Biochemist: How does a small protein grip a surface that mixes tyrosine rings and methionine with charged groups? It has to cover the greasy parts while finding partners for the polar atoms it buries. Our target is a YdhG-like domain-containing protein from Levilactobacillus brevis.

Target sequence: MTINDYLIDIDSNHQADFTALYQLLQDLLLNASQKINYGMSAFYSGKHPIIYLAAAKNHLGLYPTPGPIKHFAAALSSYRTSKGAIQIPYNQALPVQLITDIVQFRLQELKTAD

Starting minibinder, 88 residues: SEQEIEDILVIMSWMNEEDIEDLADILAKKLGREEGMKNPRVKIVKEPSSPNRDIIDIDITDDGGRKISLRYEVVHDGNKATVRDLTN

Predicted complex (target, then binder):
């Protein structure tokens, strides 16, 4: 399944927002492998998931695992979050530096986890 | 694949109910396109069973008469998670 095949199933009003997030992650994770798993786009370092994303009904979903969300809780105060998920509103500029910092933190976690 | 299913189940264990409902809708659209299911509907229920253990039930139905019921256990140990298929 390609990213274009995934985009066909996304609401046309949300495709640009998803593409922007996907391209940002792709640029940050040039050496990661990419898969689309059951309605979610995923970036892996070997067998280890780095981060996931999806175009949900009312927001972009970004799923970096619980560690980064706990670490960046103060910076994430204006976003809705759960244990392992961040809700990024549609039709809003992406928090590029925050997402960059989250991805870098996640990569560091994977180095220490073996 | 089996690894891809396990990854999704781990992500579900991190989600609140709103995110789980949205994921169910995404999965239904994928099943309609990739598996040829007729108006598929997906329902996901996550039930905490202990502080580090969640039970995830997934029910899939469509207008073509397909019905699939799956049950999984997700156990967290630090930053790692293990998944066990309880459907059998």
């Amino acid at each position: 399944m390609t990213i274009n095949d995934y985009l066909i199933d996304i609401d046309s009003n949300h495709q640009a927002d998803f593409t922007a997030l996907y391209q940002l992650l792709q640029d940050l994770l040039l050496n990661a492998s990419q898969k689309i798993n059951y309605g979610m786009s995923a970036f892996y370092s070997g067998k280890h998931p780095i981060i996931y994303l999806a175009a949900a009904k009312n927001h972009l979903g970004l799923y970096p695992t619980p560690g980064p969300i706990k670490h960046f809780a103060a910076a994430l105060s204006s976003y809705r979050t759960s244990k392992g998920a961040i809700q990024i509103p549609y039709n809003q500029a992406l928090p590029v530096q925050l997402i960059t910092d989250i991805v870098q933190f996640r990569l560091q976690e994977l180095k220490t986890a073996d | 694949s089996e690894q891809e299913i396990e990854d999704i189940l781990v992500i579900m264990s991190w989600m609140n109910e709103e995110d789980i409902e949205d994921l169910a809708d995404i999965l239904a659209k994928k099943l309609g396109r990739e598996e040829g299911m007729k108006n598929p509907r997906v329902k996901i229920v996550k039930e905490p069973s202990s502080p580090n253990r969640d039970i995830i039930d997934i029910d899939i139905t469509d207008d073509g008469g397909r019905k699939i019921s799956l049950r999984y256990e997700v156990v967290h140990d630090g930053n790692k998670a293990t998944v066990r298929d309880l459907t059998n």

Structural biologist: The binder meets that surface mainly with its first two helices. All structures and binding effects here are model predictions, so experiments might disagree. I'll label target residues as such; the others are the binder's.

Biochemist: In helix 1, I8 rests against target N37, Y38 and M40, and W14 against target T65, P66 and G84. What does I8L/W14Y do?

Structural biologist: Predicted affinity is essentially unchanged. L8 loses target N37, while Y14 keeps the tryptophan's packing partners but drops a backbone hydrogen bond to target G84. Similar side chains seem to cover similar ground. The start remains the parent sequence, the one we build on.

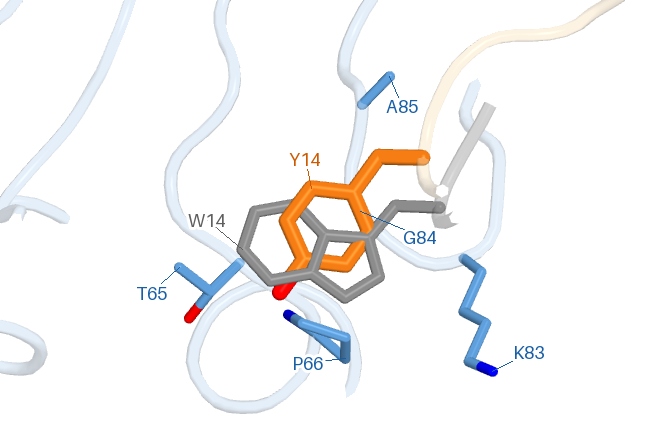
W14Y beside target T65, P66 and G84, with the old side chain gray, the new one orange and target residues blue. Only one of the repeated predictions is pictured each time, with dashes for its possible hydrogen bonds; the text goes by what most predictions agree on, which may be fewer bonds.

Biochemist: E4, also in helix 1, touches target N37 and Y38. What about shortening it with E4D?

Structural biologist: That gives a predicted gain, and D4 enters the parent sequence. It forms a salt bridge with target K35 and a hydrogen bond with target N37. The charge is the same, so the shorter side chain probably places it better.

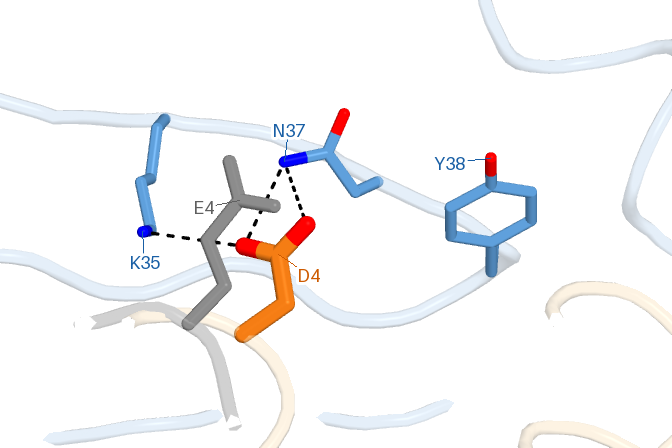
E4D near target K35, N37 and Y38, with the old binder overlaid on the new pose.

Biochemist: In helix 2, L23 now only grazes target A54 and Y63. How does L23Y fare?

Structural biologist: It is predicted to boost binding, and we keep it. The binder shifts, and Y23 lies against target M40 while hydrogen-bonding to the backbone of target Y38. Tyrosine plausibly suits this spot by offering both a ring for packing and a polar tip.

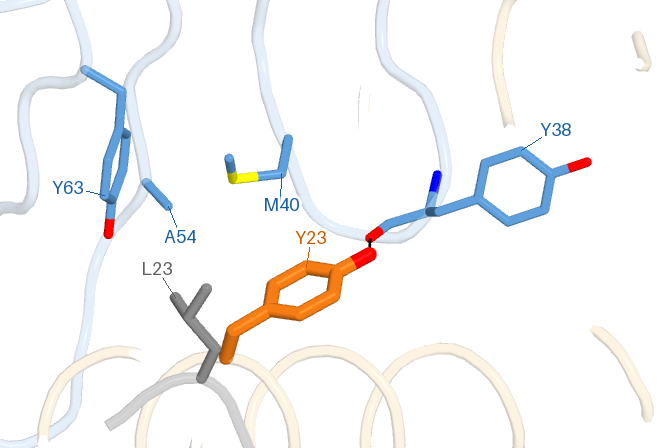
L23Y among target Y38, M40, A54 and Y63.

Biochemist: D19, a turn earlier, hydrogen-bonds to target S82. And with D19S?

Structural biologist: Predicted affinity decreases. Serine bonds to target H59 instead, and the backbone bond between W14 and target G84 disappears. Aspartate may hold that target loop better, and it stays.

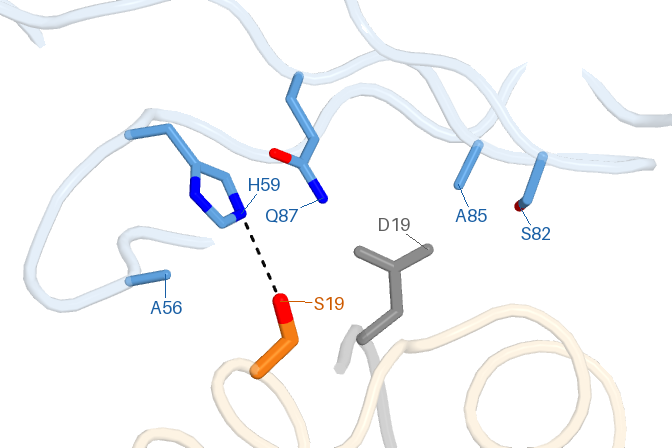
D19S near target H59, S82 and Q87.

Biochemist: D7 in helix 1 hydrogen-bonds to target Y44 and touches target P49. What happens with D7F?

Structural biologist: A predicted loss. The ring settles against target K35, M40 and S41 in a shifted pose. Phenylalanine cannot make aspartate's hydrogen bond, and the new packing apparently doesn't compensate.

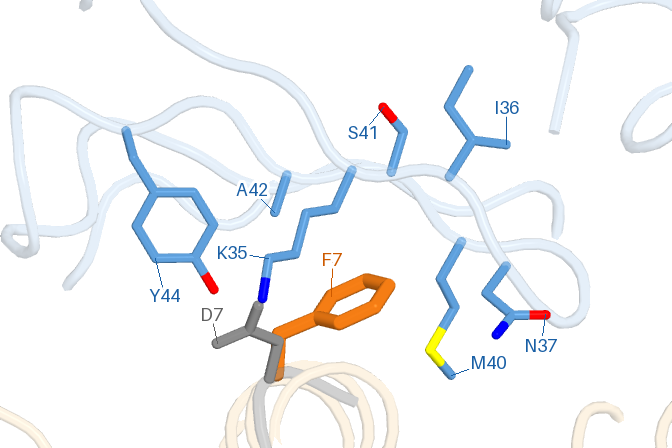
D7F near target K35, M40, S41 and Y44, with the old binder overlaid on the new pose.

Biochemist: D22 in helix 2 touches target A56 and bonds to target H59, while Y23 bonds to the target backbone. What about D22I/Y23F?

Structural biologist: Predicted affinity decreases sharply. F23 contacts target Y38 and M40, but I22 hardly reaches the target and both hydrogen bonds vanish. The binder moves, and D4 loses its salt bridge. Those polar groups may set the pose, though this mutant can't tell us which matters more.

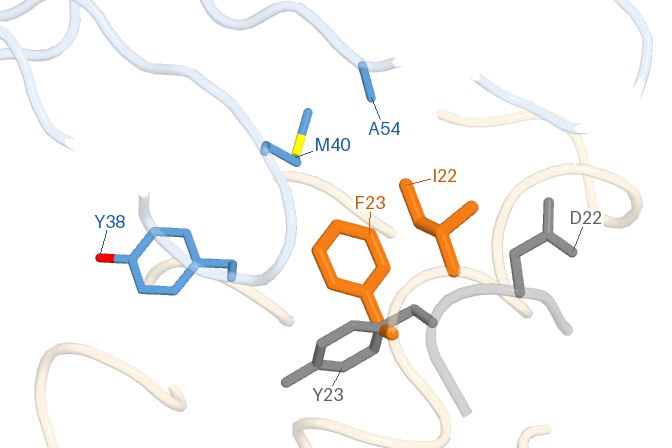
D22I/Y23F near target Y38, M40 and A54, with the old binder overlaid on the new pose.

Biochemist: I5 in helix 1 leans on target Y38. Does I5L matter?

Structural biologist: Predicted binding holds level, so the parent sequence stands. Leucine meets the same ring, suggesting that either branching pattern fits.

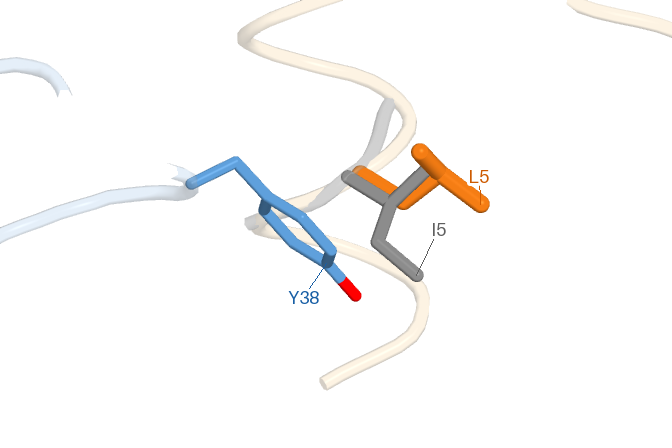
I5L beside target Y38.

Biochemist: K30 in helix 2 lies against target G39. What if that same leucine change comes as I5L/K30A?

Structural biologist: Predicted affinity increases, and both changes carry forward. L5 still meets target Y38, A30 only brushes target Y38 and G39, and I8 picks up target M40 and Y52. Since I5L alone is neutral, K30A is the likely contributor. Removing the long, charged side chain may let the helices settle better.

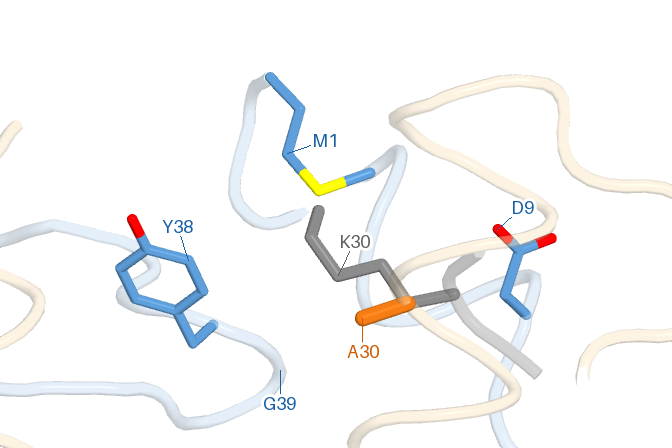
K30A near target Y38 and G39.

Biochemist: In helix 1, I11 sits on target Y52 and Y63, and W14 now touches target T65, P66 and K83. How about I11L/W14Y?

Structural biologist: The pair is predicted to boost binding and joins the parent sequence. L11 keeps both tyrosines, Y14 keeps target P66 and the backbone bond to target G84, and I26 gains target M40. The fit may be subtly better, but the contacts don't clearly explain it, and neither change is tested alone.

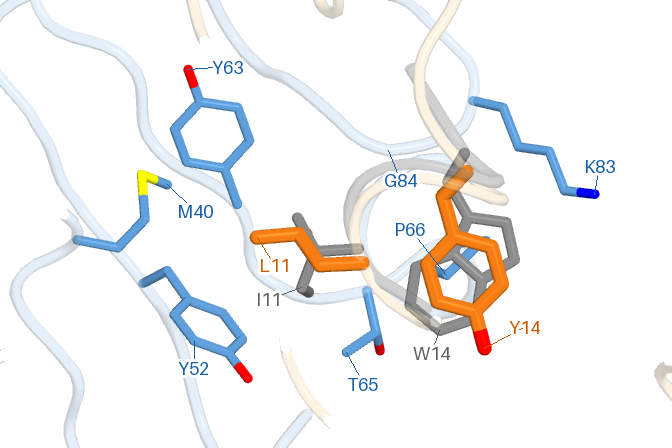
I11L/W14Y near target Y52, Y63, P66 and G84.

Biochemist: L27 in helix 2 also contacts target Y38. What does L27V do?

Structural biologist: It brings a large predicted loss. Valine scarcely reaches the ring, and backbone hydrogen bonds at D4 and Y14 go too. Being hydrophobic seems insufficient here without leucine's length.

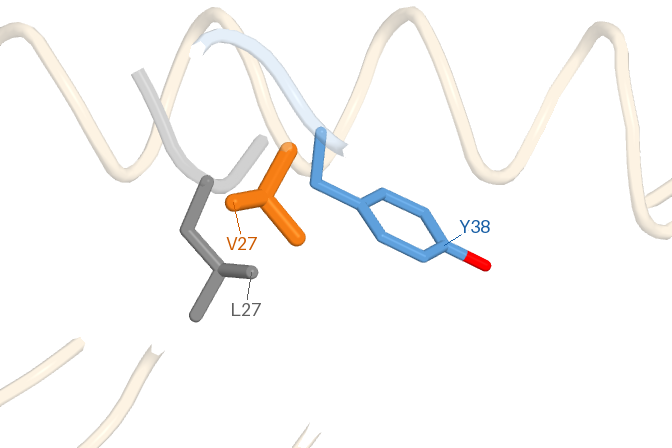
L27V beside target Y38.

Biochemist: S1, at the binder's tip, skims target Y38, and L11 lies on target Y52 and Y63. What about S1A/L11G?

Structural biologist: That is predicted to diminish binding greatly. A1 has no lasting contact, G11 barely meets the target, and the pose shifts, breaking D7's bond to target Y44. I suspect the glycine, which removes packing and tends to destabilize helices, but the two changes aren't separated.

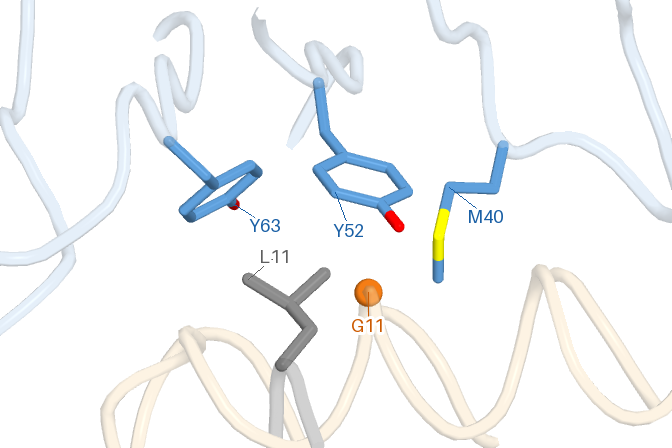
L11G near target M40, Y52 and Y63.

Biochemist: And replacing just that lightly engaged serine, with S1I?

Structural biologist: There is no appreciable predicted change, so S1 stays. E2 gains contact with target Y38, but I1 finds no steady partner, so its extra bulk probably goes unused.

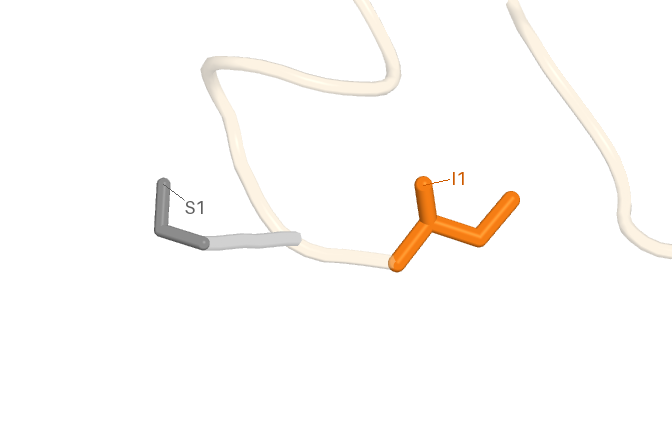
S1I with the old binder overlaid on the new pose and no target residue close enough to draw.

Biochemist: Y23 engages target M40 and the backbone of target Y38, while A30 is barely in contact. How does Y23V/A30T fare?

Structural biologist: Predicted affinity decreases steeply. T30 touches target Y38 and bonds to the backbone of target G39, but V23 loses the hydrogen bond and most of the packing. Losing tyrosine's reach is a plausible cause, although threonine could contribute.

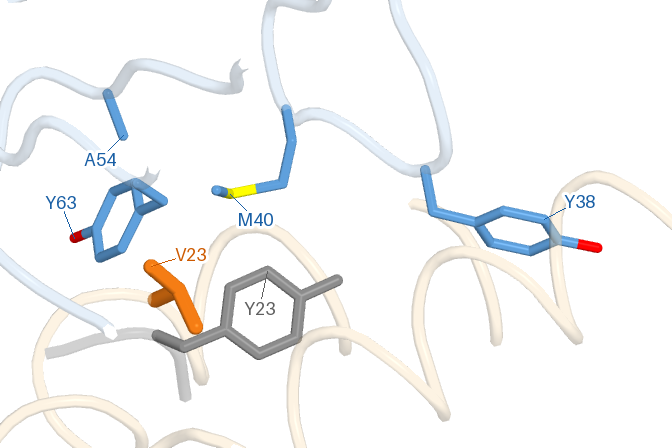
Y23V among target Y38, M40, A54 and Y63.

Biochemist: L5 rests on target Y38. What if L5F puts a ring there?

Structural biologist: Predicted affinity stays about the same, and we retain leucine. F5 contacts the same tyrosine, so this position appears to accept several sizeable hydrophobic side chains.

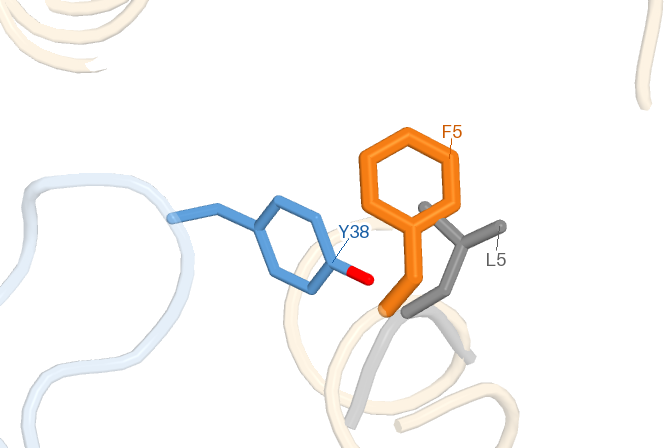
L5F beside target Y38.

Biochemist: Back at S1, with its glancing contact to target Y38, what does S1T do?

Structural biologist: It is predicted to diminish binding. Threonine makes the same faint contact, so the contacts don't explain this result.

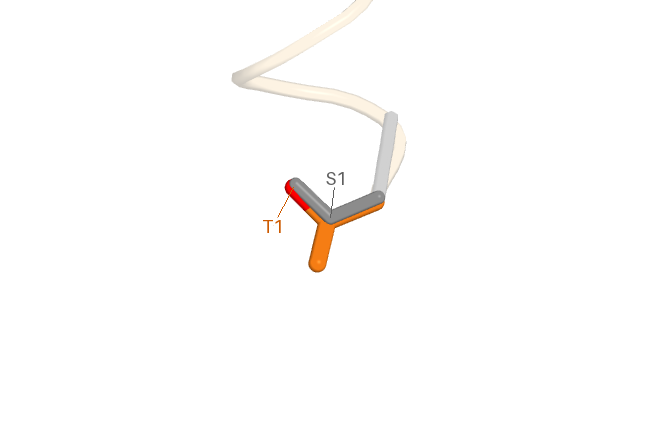
S1T, with no target residue close enough to draw.

Biochemist: I8 nestles against target N37, Y38 and M40, and A30 grazes target Y38 and G39. What about I8R/A30M?

Structural biologist: The predicted loss is large. M30 reaches target D9 and Y38, but R8 keeps only target Y38, the binder shifts, and D4's salt bridge breaks. A charge may be poorly tolerated in that hydrophobic patch, or bulk at position 30 may interfere, or both.

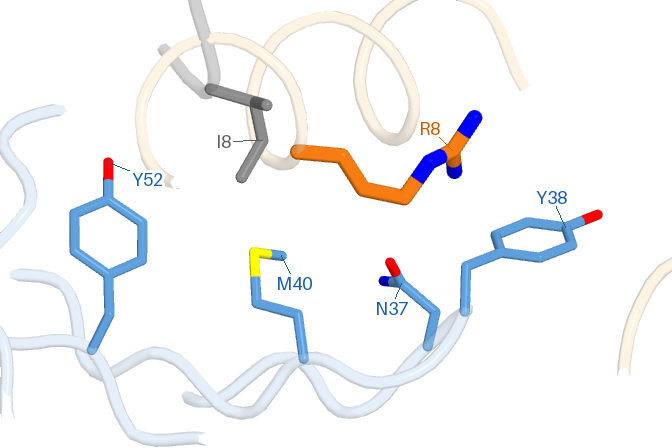
I8R among target N37, Y38, M40 and Y52.

Biochemist: R33 in helix 2 lies along target M1, Y6 and D9, forming a salt bridge with the aspartate. What happens with R33A?

Structural biologist: Predicted affinity decreases markedly. Alanine makes no stable target contact. Arginine probably secures this end of the helix through both its length and its charge.

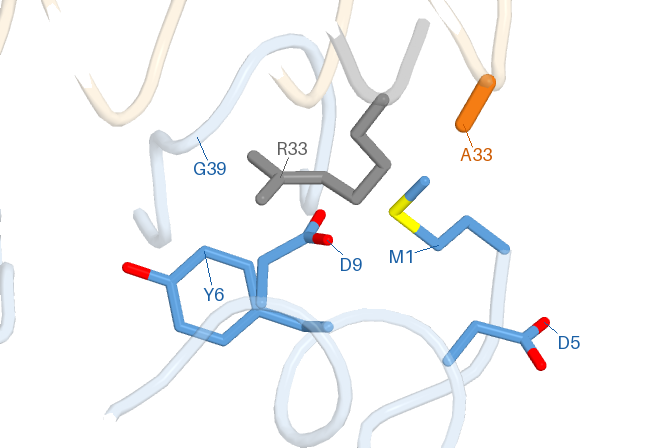
R33A near target M1, Y6 and D9.

Biochemist: With L5 on target Y38, and D7 on target Y44 and P49, what does L5R/D7N do?

Structural biologist: This mutant shows a heavy predicted loss. R5 has no steady partner, and the pose shifts. N7 still bonds to target Y44 but now packs against target M40. The cause could be the missing hydrophobic contact at position 5, the missing charge at position 7, or their combination.

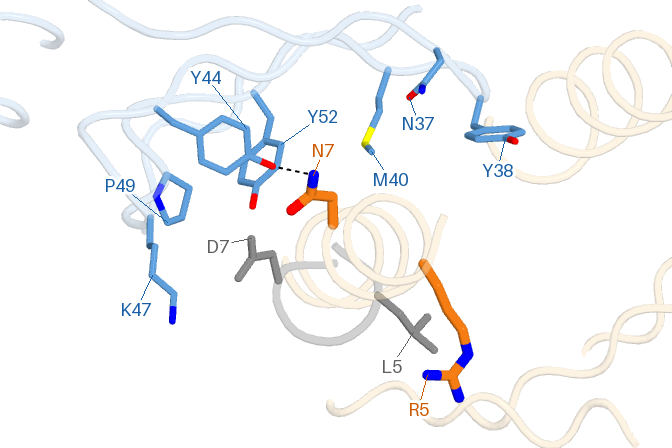
L5R/D7N near target Y38, M40, Y44 and P49.

Biochemist: D7 still bonds to target Y44 in this parent sequence. How does D7F behave here?

Structural biologist: It is predicted to diminish binding severely. This time the ring meets target P49, Y52 and T65, again without the hydrogen bond. Two different placements both lose, which suggests that this position prefers aspartate's polar chemistry to added packing.

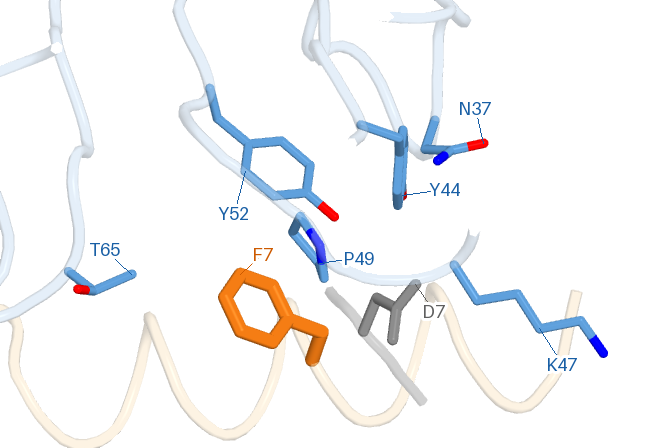
D7F near target Y44, P49, Y52 and T65.

Biochemist: Which design comes out best overall?

Structural biologist: The one carrying E4D/I5L/I11L/W14Y/L23Y/K30A. It shows a large predicted gain over the start, and its interface is modelled with confidence.

Its sequence: SEQDLEDILVLMSYMNEEDIEDYADILAKALGREEGMKNPRVKIVKEPSSPNRDIIDIDITDDGGRKISLRYEVVHDGNKATVRDLTN

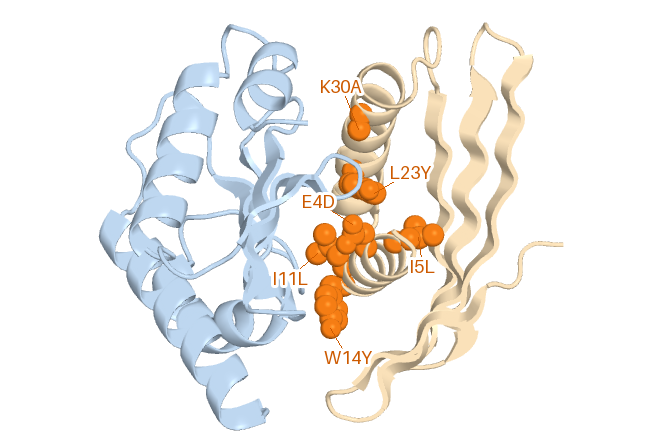
The final complex, with the target pale blue, the binder pale orange and side chains that differ from the start as orange spheres.

Biochemist: So what does this target want from a binder?

Structural biologist: The predictions favor a hydrophobic center spanning both helices. L5, I8 and L27 gather around target Y38, I8 and I26 cover target M40, and L11 meets target Y52 and Y63. Position 5 accepts isoleucine, leucine or phenylalanine, whereas position 27 prefers leucine's reach to valine's. Tyrosine is favored at 23, where it both packs and bonds to the target backbone, and an aromatic ring at 14 sits against target P66.

Around that center, they favor well-placed polar partners: D4 for target K35, D7 for target Y44, D19 for target S82, R33 for target D9 and probably D22 for target H59. Alanine suits position 30. They argue against phenylalanine at 7, serine at 19, threonine at 1 and shortening 27 or 33. With less certainty, because the changes come in pairs, they also disfavor arginine at 5 or 8, glycine at 11, and removing the hydrogen-bonding groups at 22 and 23.